Side-chain preferences of a minibinder against a thioredoxin domain

A loop tryptophan, set just ahead of a pair of closely spaced cysteines, is the most distinctive residue of the site examined here. It belongs to a thioredoxin domain-containing protein from Neoptera, and the design facing it is a minibinder of 64 residues with two helices. All structures and binding outcomes that follow are computational estimates, and none has been measured.

Target sequence: MLRAIGKTTPLLMESILKKTLSLSACSPKSFVIKDHFDFDKKVINSDLPIVVNFHAEWCEPCKLLTPKLTELLDENPDIDLAIVDVDTNIDLVHLFEVKAVPAVLAFRNGVVVDKFIGLVDANMIEELIEKLLRKKRL

Starting binder sequence: AKEYMRLMQEMNKRFAKELKKVQEERKKKGLPPLSYEEINKMYRRYLEEFMKELKEKGVKPSSQ

In silico complex, binder last:
Amino acid sequence: MLRAIGKTTPLLMESILKKTLSLSACSPKSFVIKDHFDFDKKVINSDLPIVVNFHAEWCEPCKLLTPKLTELLDENPDIDLAIVDVDTNIDLVHLFEVKAVPAVLAFRNGVVVDKFIGLVDANMIEELIEKLLRKKRL
Amino acid sequence: AKEYMRLMQEMNKRFAKELKKVQEERKKKGLPPLSYEEINKMYRRYLEEFMKELKEKGVKPSSQ
Repeated sequence: MLRAIGKTTPLLMESILKKTLSLSACSPKSFVIKDHFDFDKKVINSDLPIVVNFHAEWCEPCKLLTPKLTELLDENPDIDLAIVDVDTNIDLVHLFEVKAVPAVLAFRNGVVVDKFIGLVDANMIEELIEKLLRKKRL
Repeated sequence: AKEYMRLMQEMNKRFAKELKKVQEERKKKGLPPLSYEEINKMYRRYLEEFMKELKEKGVKPSSQ
């Protein structure tokens, strides 16, 4: 009986974990970037395409864009969302020439593949998502 | 970079005040609040004017 329980437990735990991850996949997969080392680790070295949202607390349009991004990216679990506060990451603002907030940068394999300054409408976000999920090779 | 960030903050303050004013006027008239697309269009105009103002003052968004 104990050996049968032990055998079943690993399979049951995997099933429970898959169910939990599926339910969590309906939640945003977003994380806040603390500094440029954190950015390198979580964005540049990511195995997934990453949408990077540059924002600030004083940025009223940012309060509209971030929920919109989150909503649309919830449908695409293979793309992560990183949040960068420009007040605490001035070096990243400088490095990527973020001219205003809100801004959206898309990374794939550590490379910027798209950049938008200002509010981005749903159509542009959908195009970005399609571009990031495209497995095209050159 | 510090001066550029201050100017961007000031532009965003002006936009926030104007947006609030417009939304309150629409509420008084019984109109729905501005849509996301309408706010986007409004903000694009602010960004264009902001970028023009930076260029006229010789302030660059990127470093040297």

Each mutant is made from, and compared with, the best design so far, called the baseline. Edits are always to the binder.

The first mutant combines M5→W with Y43→I, and the prediction is that binding is sharply down. In the baseline, M5 on the first helix rests against target W58 and V86. Y43 on the second lies against target P61, P102 and L119 and hydrogen bonds to the backbone of V101. Isoleucine cannot make that bond, and tryptophan may be too bulky for the methionine's place. The mutant has no reliable modelled pose, and either edit could be responsible.

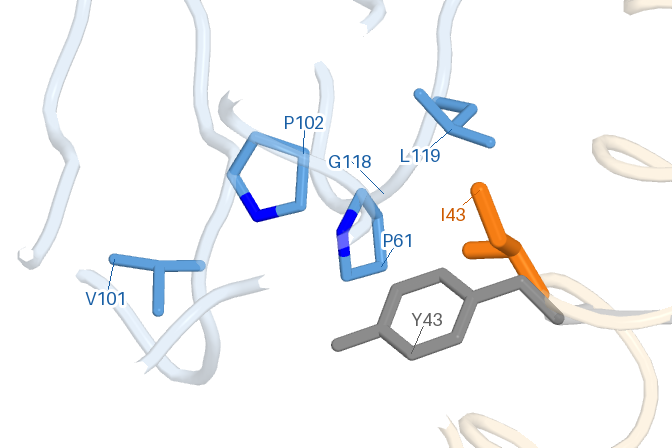
Y43→I overlaid on the baseline pose near target P61, V101, P102 and L119, with the old side chain gray, the new one orange and target residues blue. Dashes in these pictures mark polar contacts in a single prediction; the description keeps to bonds found in a majority of the models.

Swapping in I39→D and S62→N is expected to leave a far weaker binder. I39, on the second helix, meets target L64, while S62 in the tail only grazes target H94 and E97. Placing a carboxylate against leucine seems the likelier cost, but the edits are not separated and the mutant cannot be placed with confidence.

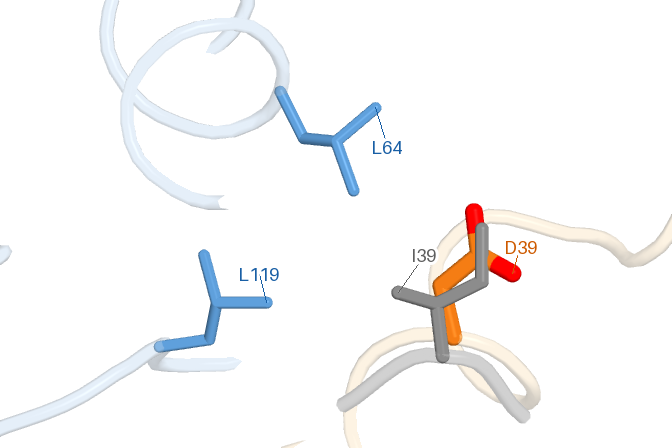
I39→D beside target L64 and L119.

With A1→V and F15→L, computed binding comes out weaker than for the baseline. A1 hardly reaches target H94, whereas F15 on the first helix lies against target P61. Aromatic rings pair well with proline, so leucine may cover it less effectively, although the pose is uncertain and the valine may also contribute.

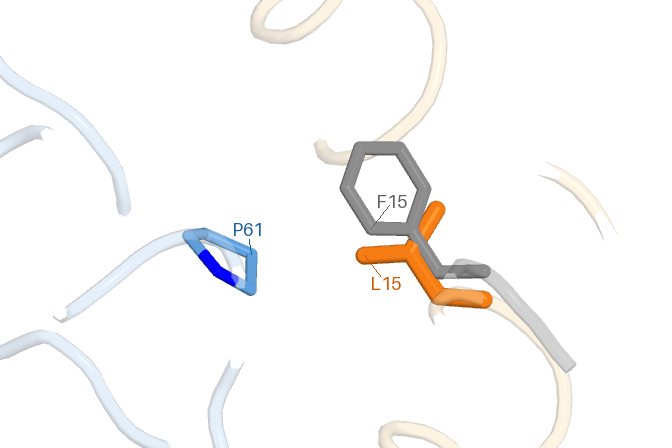
F15→L beside target P61.

Taken as a pair, Y36→M and L47→A appear to disfavor predicted binding strongly. Both sit on the second helix. Y36 spans target L64, K68, L119 and V120 and hydrogen bonds to the V120 backbone, while L47 merely brushes target A100 and G118. No dependable pose emerges. Methionine lacks both the ring and the hydroxyl, which could explain the loss, but the shortening at position 47 cannot be discounted.

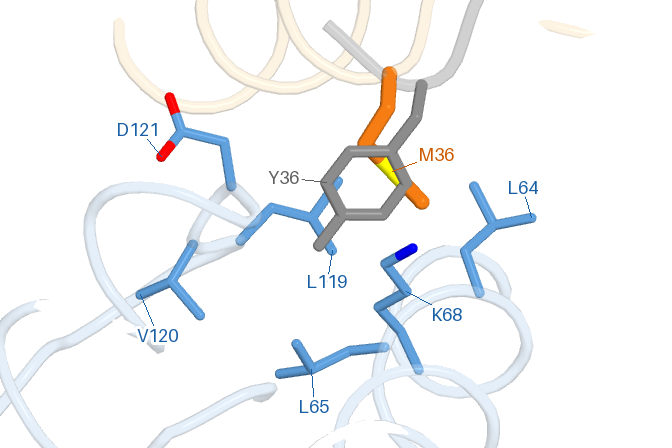
Y36→M among target L64, K68, L119 and V120.

For Q9→K, the prediction is that binding is flat. Q9 on the first helix leans on target W58, and lysine keeps that contact while adding a salt bridge to target D87. The ion pair brings no evident gain, perhaps because water already satisfies both charges, and the edit is not kept.

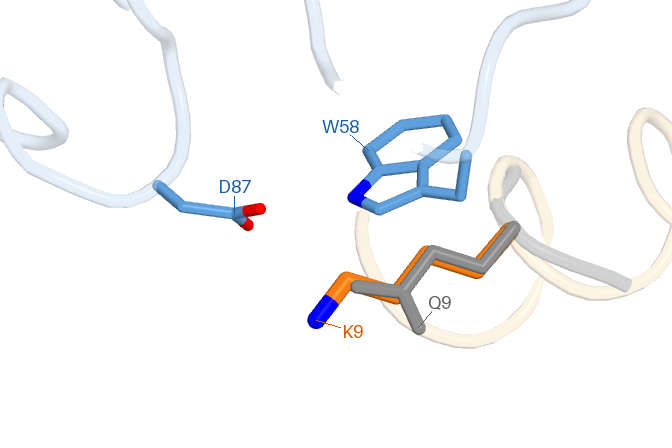
Q9→K with target W58 and D87.

Swapping in Q9→G is predicted to weaken the binder. Glycine has no side chain to lay against target W58, and it also tends to destabilize helices. Either effect could account for the doubtful pose, and both fit the tolerance for lysine, which is long and suits a helix.

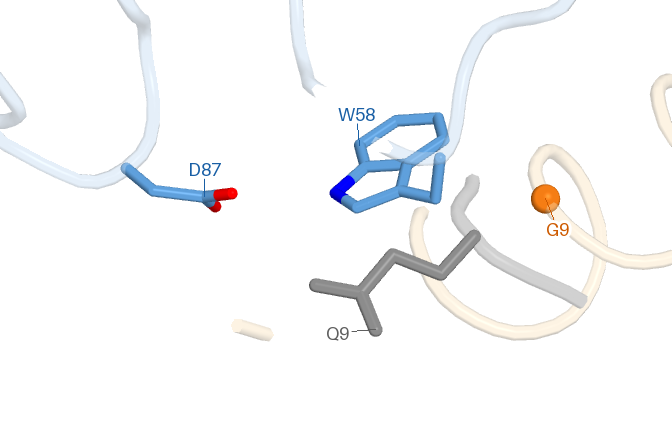
Q9→G with target W58 and D87.

With I39→L, modelled binding comes out weaker than for the baseline, which is still the starting design. Isoleucine contacts target L64, but its isomer gives no well-defined complex. Since the two are similarly hydrophobic and differ in where they branch, shape probably matters at this position.

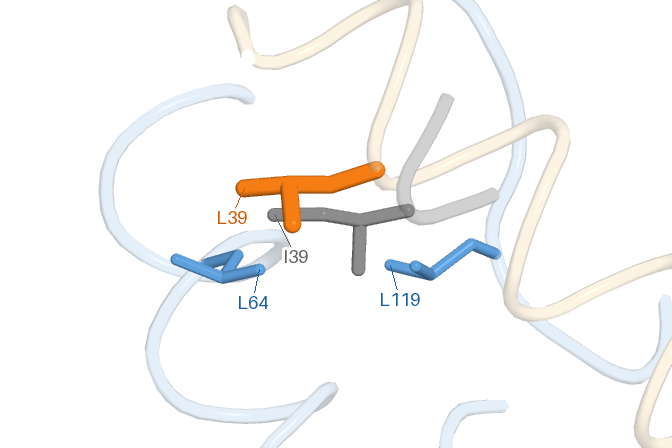
I39→L beside target L64 and L119.

Taken on its own, N12→H appears to favor predicted binding. Asparagine at this position on the first helix touches only target W58. Histidine retains that contact, extends to target C59, P61 and V101, and hydrogen bonds to the V101 backbone. Its compact ring seems to fill the space between the target's loops while presenting a nitrogen to the main chain. This mutant becomes the baseline.

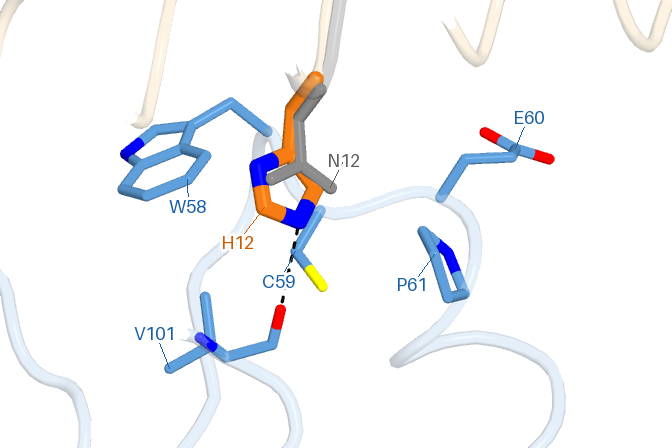
N12→H among target W58, C59, P61 and V101.

For A16→Y, the computed call is that binding is far down. A16, one helical turn beyond H12, sits against target E60. The tyrosine mutant has no trustworthy pose, which suggests that the helix passes too close to the target here to admit a large ring.

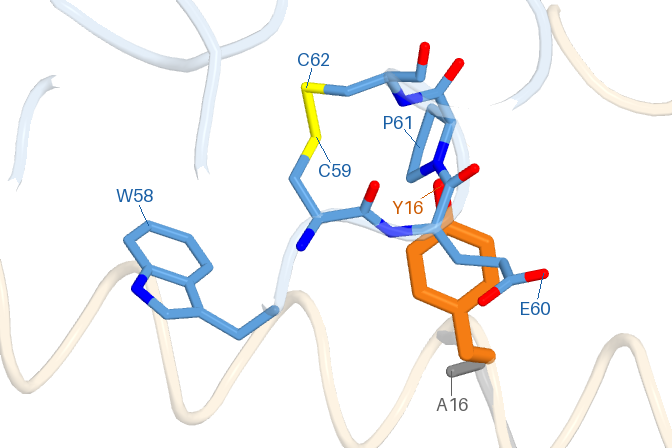
A16→Y overlaid on the baseline pose near target W58, C59, E60 and P61.

Swapping in H12→R is expected to leave a much weaker binder. The histidine's fit against target W58, C59, P61 and V101 gives way to an uncertain pose. Arginine can donate hydrogen bonds, but it is probably too long for this space, and its charge would be costly to bury.

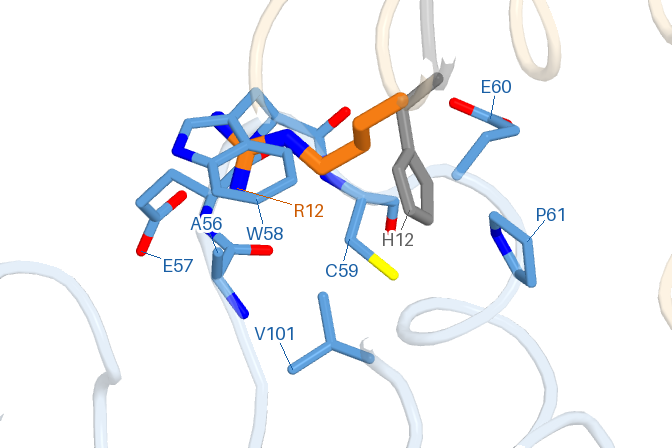
H12→R overlaid on the baseline pose near target W58, C59, P61 and V101.

With L47→M, predicted binding comes out far weaker than for the baseline. In the current baseline L47 rests on target I117, whereas methionine meets target A100 instead. Other contacts disappear too: binder Y4 loses its hydrogen bond to the target V98 backbone, M5 leaves target I90, and M51 leaves target K99. The branched leucine may therefore help to seat both helices.

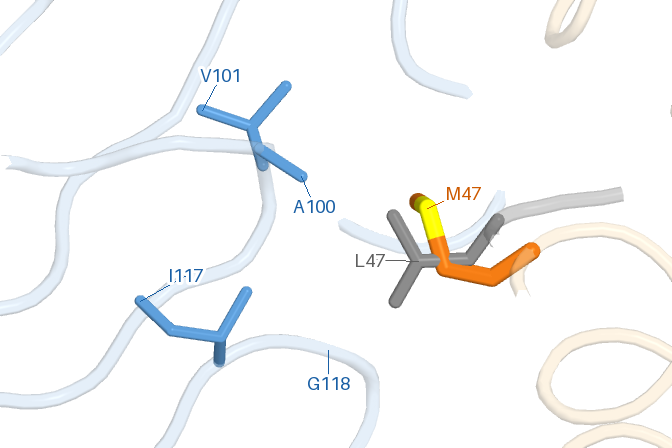
L47→M near target A100, V101, I117 and G118.

Taken alone, M51→Q appears to disfavor modelled binding. M51, late in the second helix, lies along target K99. Glutamine scarcely reaches it, and binder M5 again loses target I90. The hydrocarbon stem of the lysine plausibly suits a nonpolar thioether better than an amide of similar length.

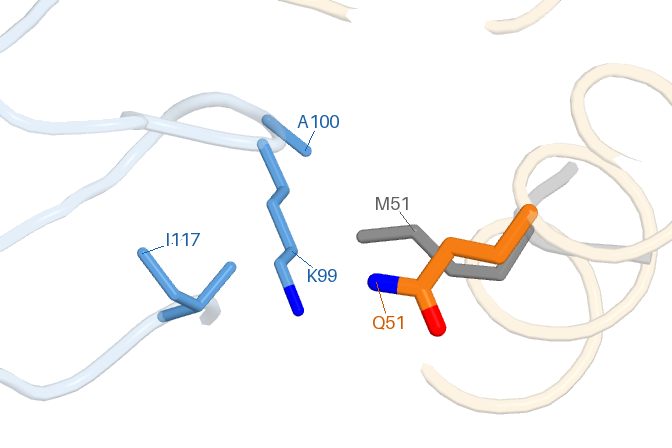
M51→Q near target K99, A100 and I117.

For H12→W, the prediction is that binding is steeply down. Tryptophan shares histidine's aromatic character and ring NH, yet no credible pose replaces the contacts with target W58, C59, P61 and V101. The fused rings are presumably too large to fit while reaching the V101 backbone.

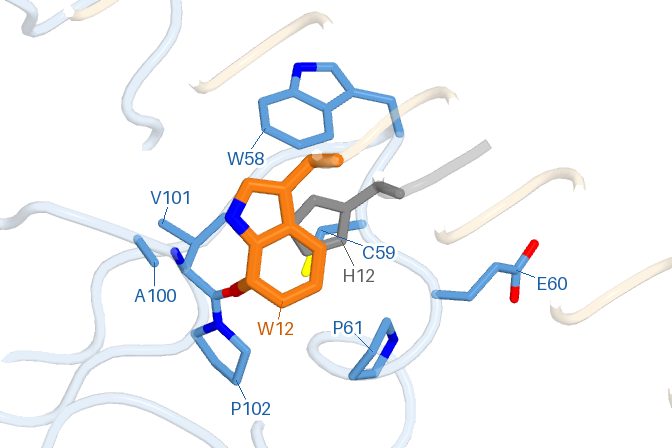
H12→W among target W58, C59, P61 and V101.

Swapping in H12→K is predicted to leave a far weaker binder, again without a settled pose. Lysine replaces the flat ring beside target W58 and V101 with a flexible, charged chain. Together with asparagine, arginine and tryptophan, it suggests a space suited to a compact, largely neutral side chain that can hydrogen bond.

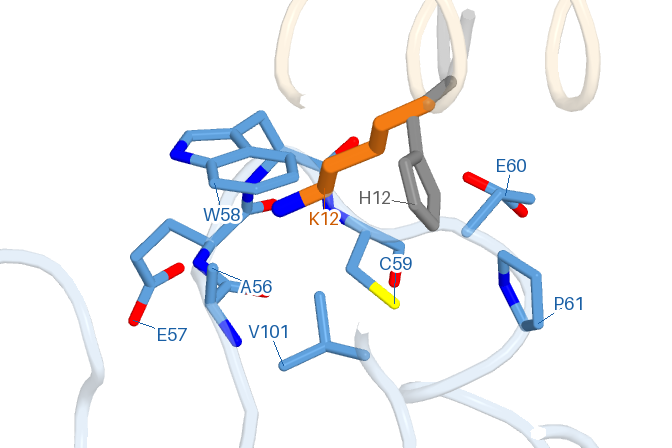
H12→K overlaid on the baseline pose near target W58, C59, P61 and V101.

With Y36→S, computed binding comes out much weaker than for the baseline, and the complex is poorly defined. Serine keeps a hydroxyl but is probably too short to reach the target V120 backbone or to cover target L64, K68 and L119. Because this edit stands alone, it shows that replacing the tyrosine can by itself cause a large predicted loss.

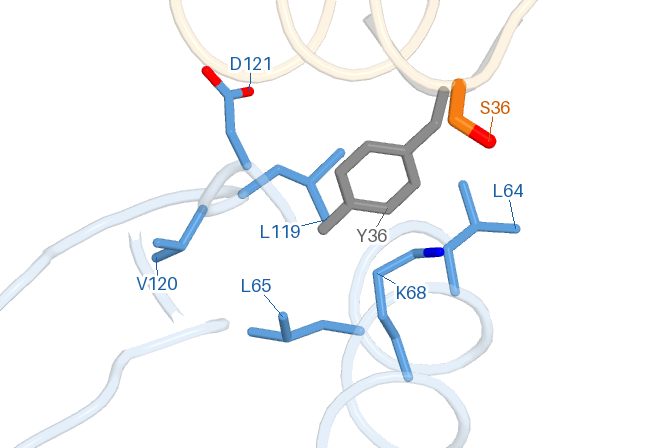
Y36→S overlaid on the baseline pose near target L64, K68, L119 and V120.

Taken on its own, M5→R appears to disfavor predicted binding heavily. In the baseline, M5 occupies a nonpolar patch formed by target W58, V86 and I90, and the mutant cannot be reliably positioned. Arginine likely pays for bringing a charge into that patch, despite the nearby target D87.

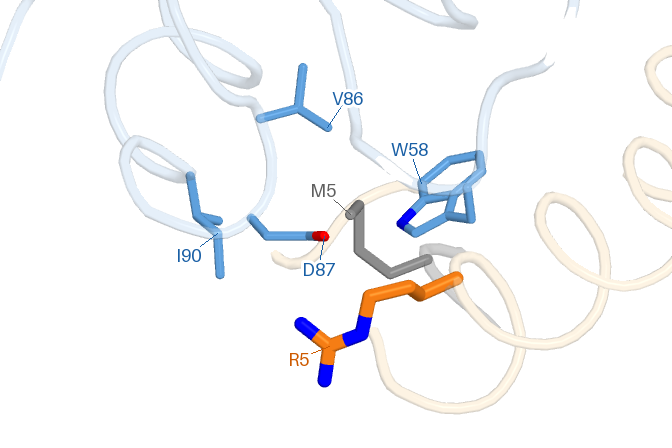
M5→R near target W58, V86, D87 and I90.

For A1→S together with Q9→K, the computed call is that binding is up. Where A1 only skimmed target H94, S1 hydrogen bonds to it through its own backbone. K9 keeps the glutamine's contact with target W58 and forms the salt bridge to D87. Q9→K alone was neutral, but that was before H12 was present, so the gain cannot be assigned to either edit. Both are carried into the new baseline.

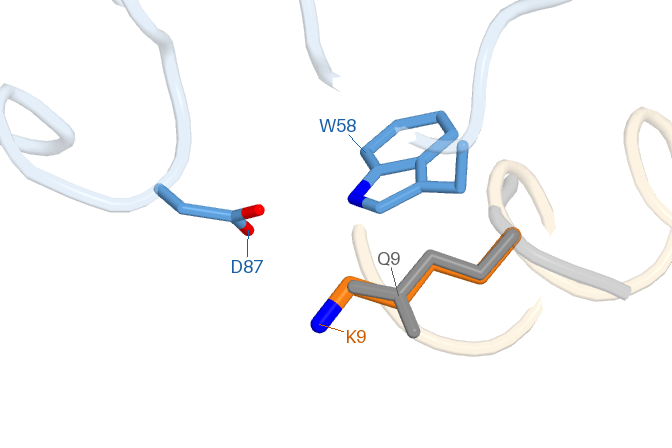
Q9→K beside target W58 and D87.

Swapping in S63→N is expected to leave an about equally good binder. Serine and asparagine at this tail position both make only glancing contact with target H94, so one small polar residue seems to serve as well as the other. The baseline retains serine.

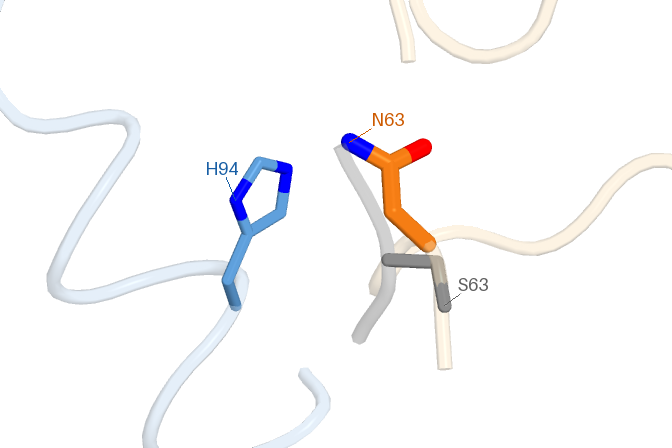
S63→N near target H94.

With K60→S, predicted binding comes out stronger than for the baseline. Neither residue at this tail position holds a persistent contact with the target, so direct contacts do not explain the result. The neighboring binder P61 does gain a contact with target H94, and the edit may let the tail settle closer. The serine is kept.

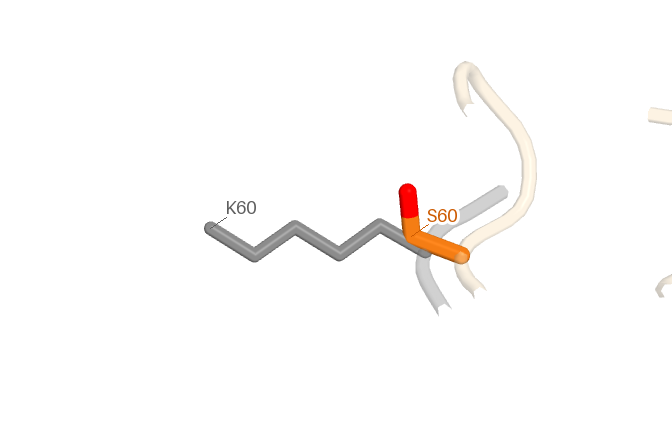
K60→S, with no target residue close enough to be drawn.

The best design overall thus carries A1→S, Q9→K, N12→H and K60→S. It is predicted to bind far better than the starting design, and its interface is modelled with confidence.

Final binder sequence: SKEYMRLMKEMHKRFAKELKKVQEERKKKGLPPLSYEEINKMYRRYLEEFMKELKEKGVSPSSQ

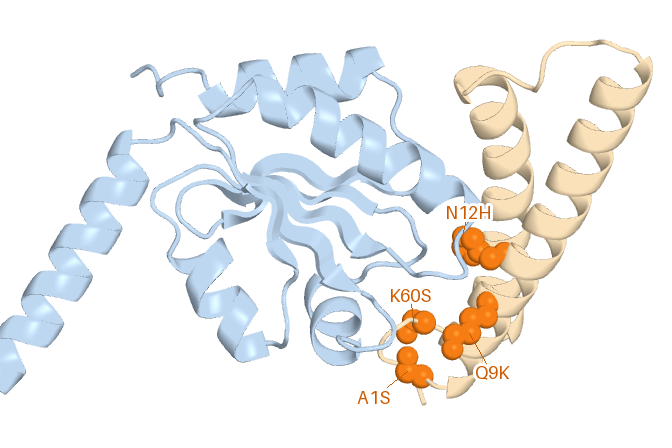
The whole final complex, with the target pale blue, the binder pale orange and the side chains that differ from the start as orange spheres.

The predictions favor a binder that covers this target's nonpolar surface with rings that also hydrogen bond to its backbone. Histidine at binder position 12 does so beside target W58 and V101, and it is the best of the residues compared there. Tyrosine at 36 does so at target V120. Tyrosine at 43 likewise bonds to target V101, and phenylalanine at 15 adds cover over target P61, although both are changed only in paired edits.

Around these rings, the predictions favor nonpolar side chains of particular shape: methionine at 5 against target I90, isoleucine at 39 against L64, leucine at 47 against I117 and methionine at 51 against K99. Binder Y4, M8, N40, F50 and P61 also line the modelled interface but remain untested. At the margins, serine at 1 with lysine at 9 is favored, as is serine at 60, while position 63 accepts serine or asparagine. The predictions argue against charge on the nonpolar patches, long or bulky residues at 12, a large ring at 16, glycine at 9 and a short side chain at 36, and even the conservative replacements at 39 and 47 are disfavored.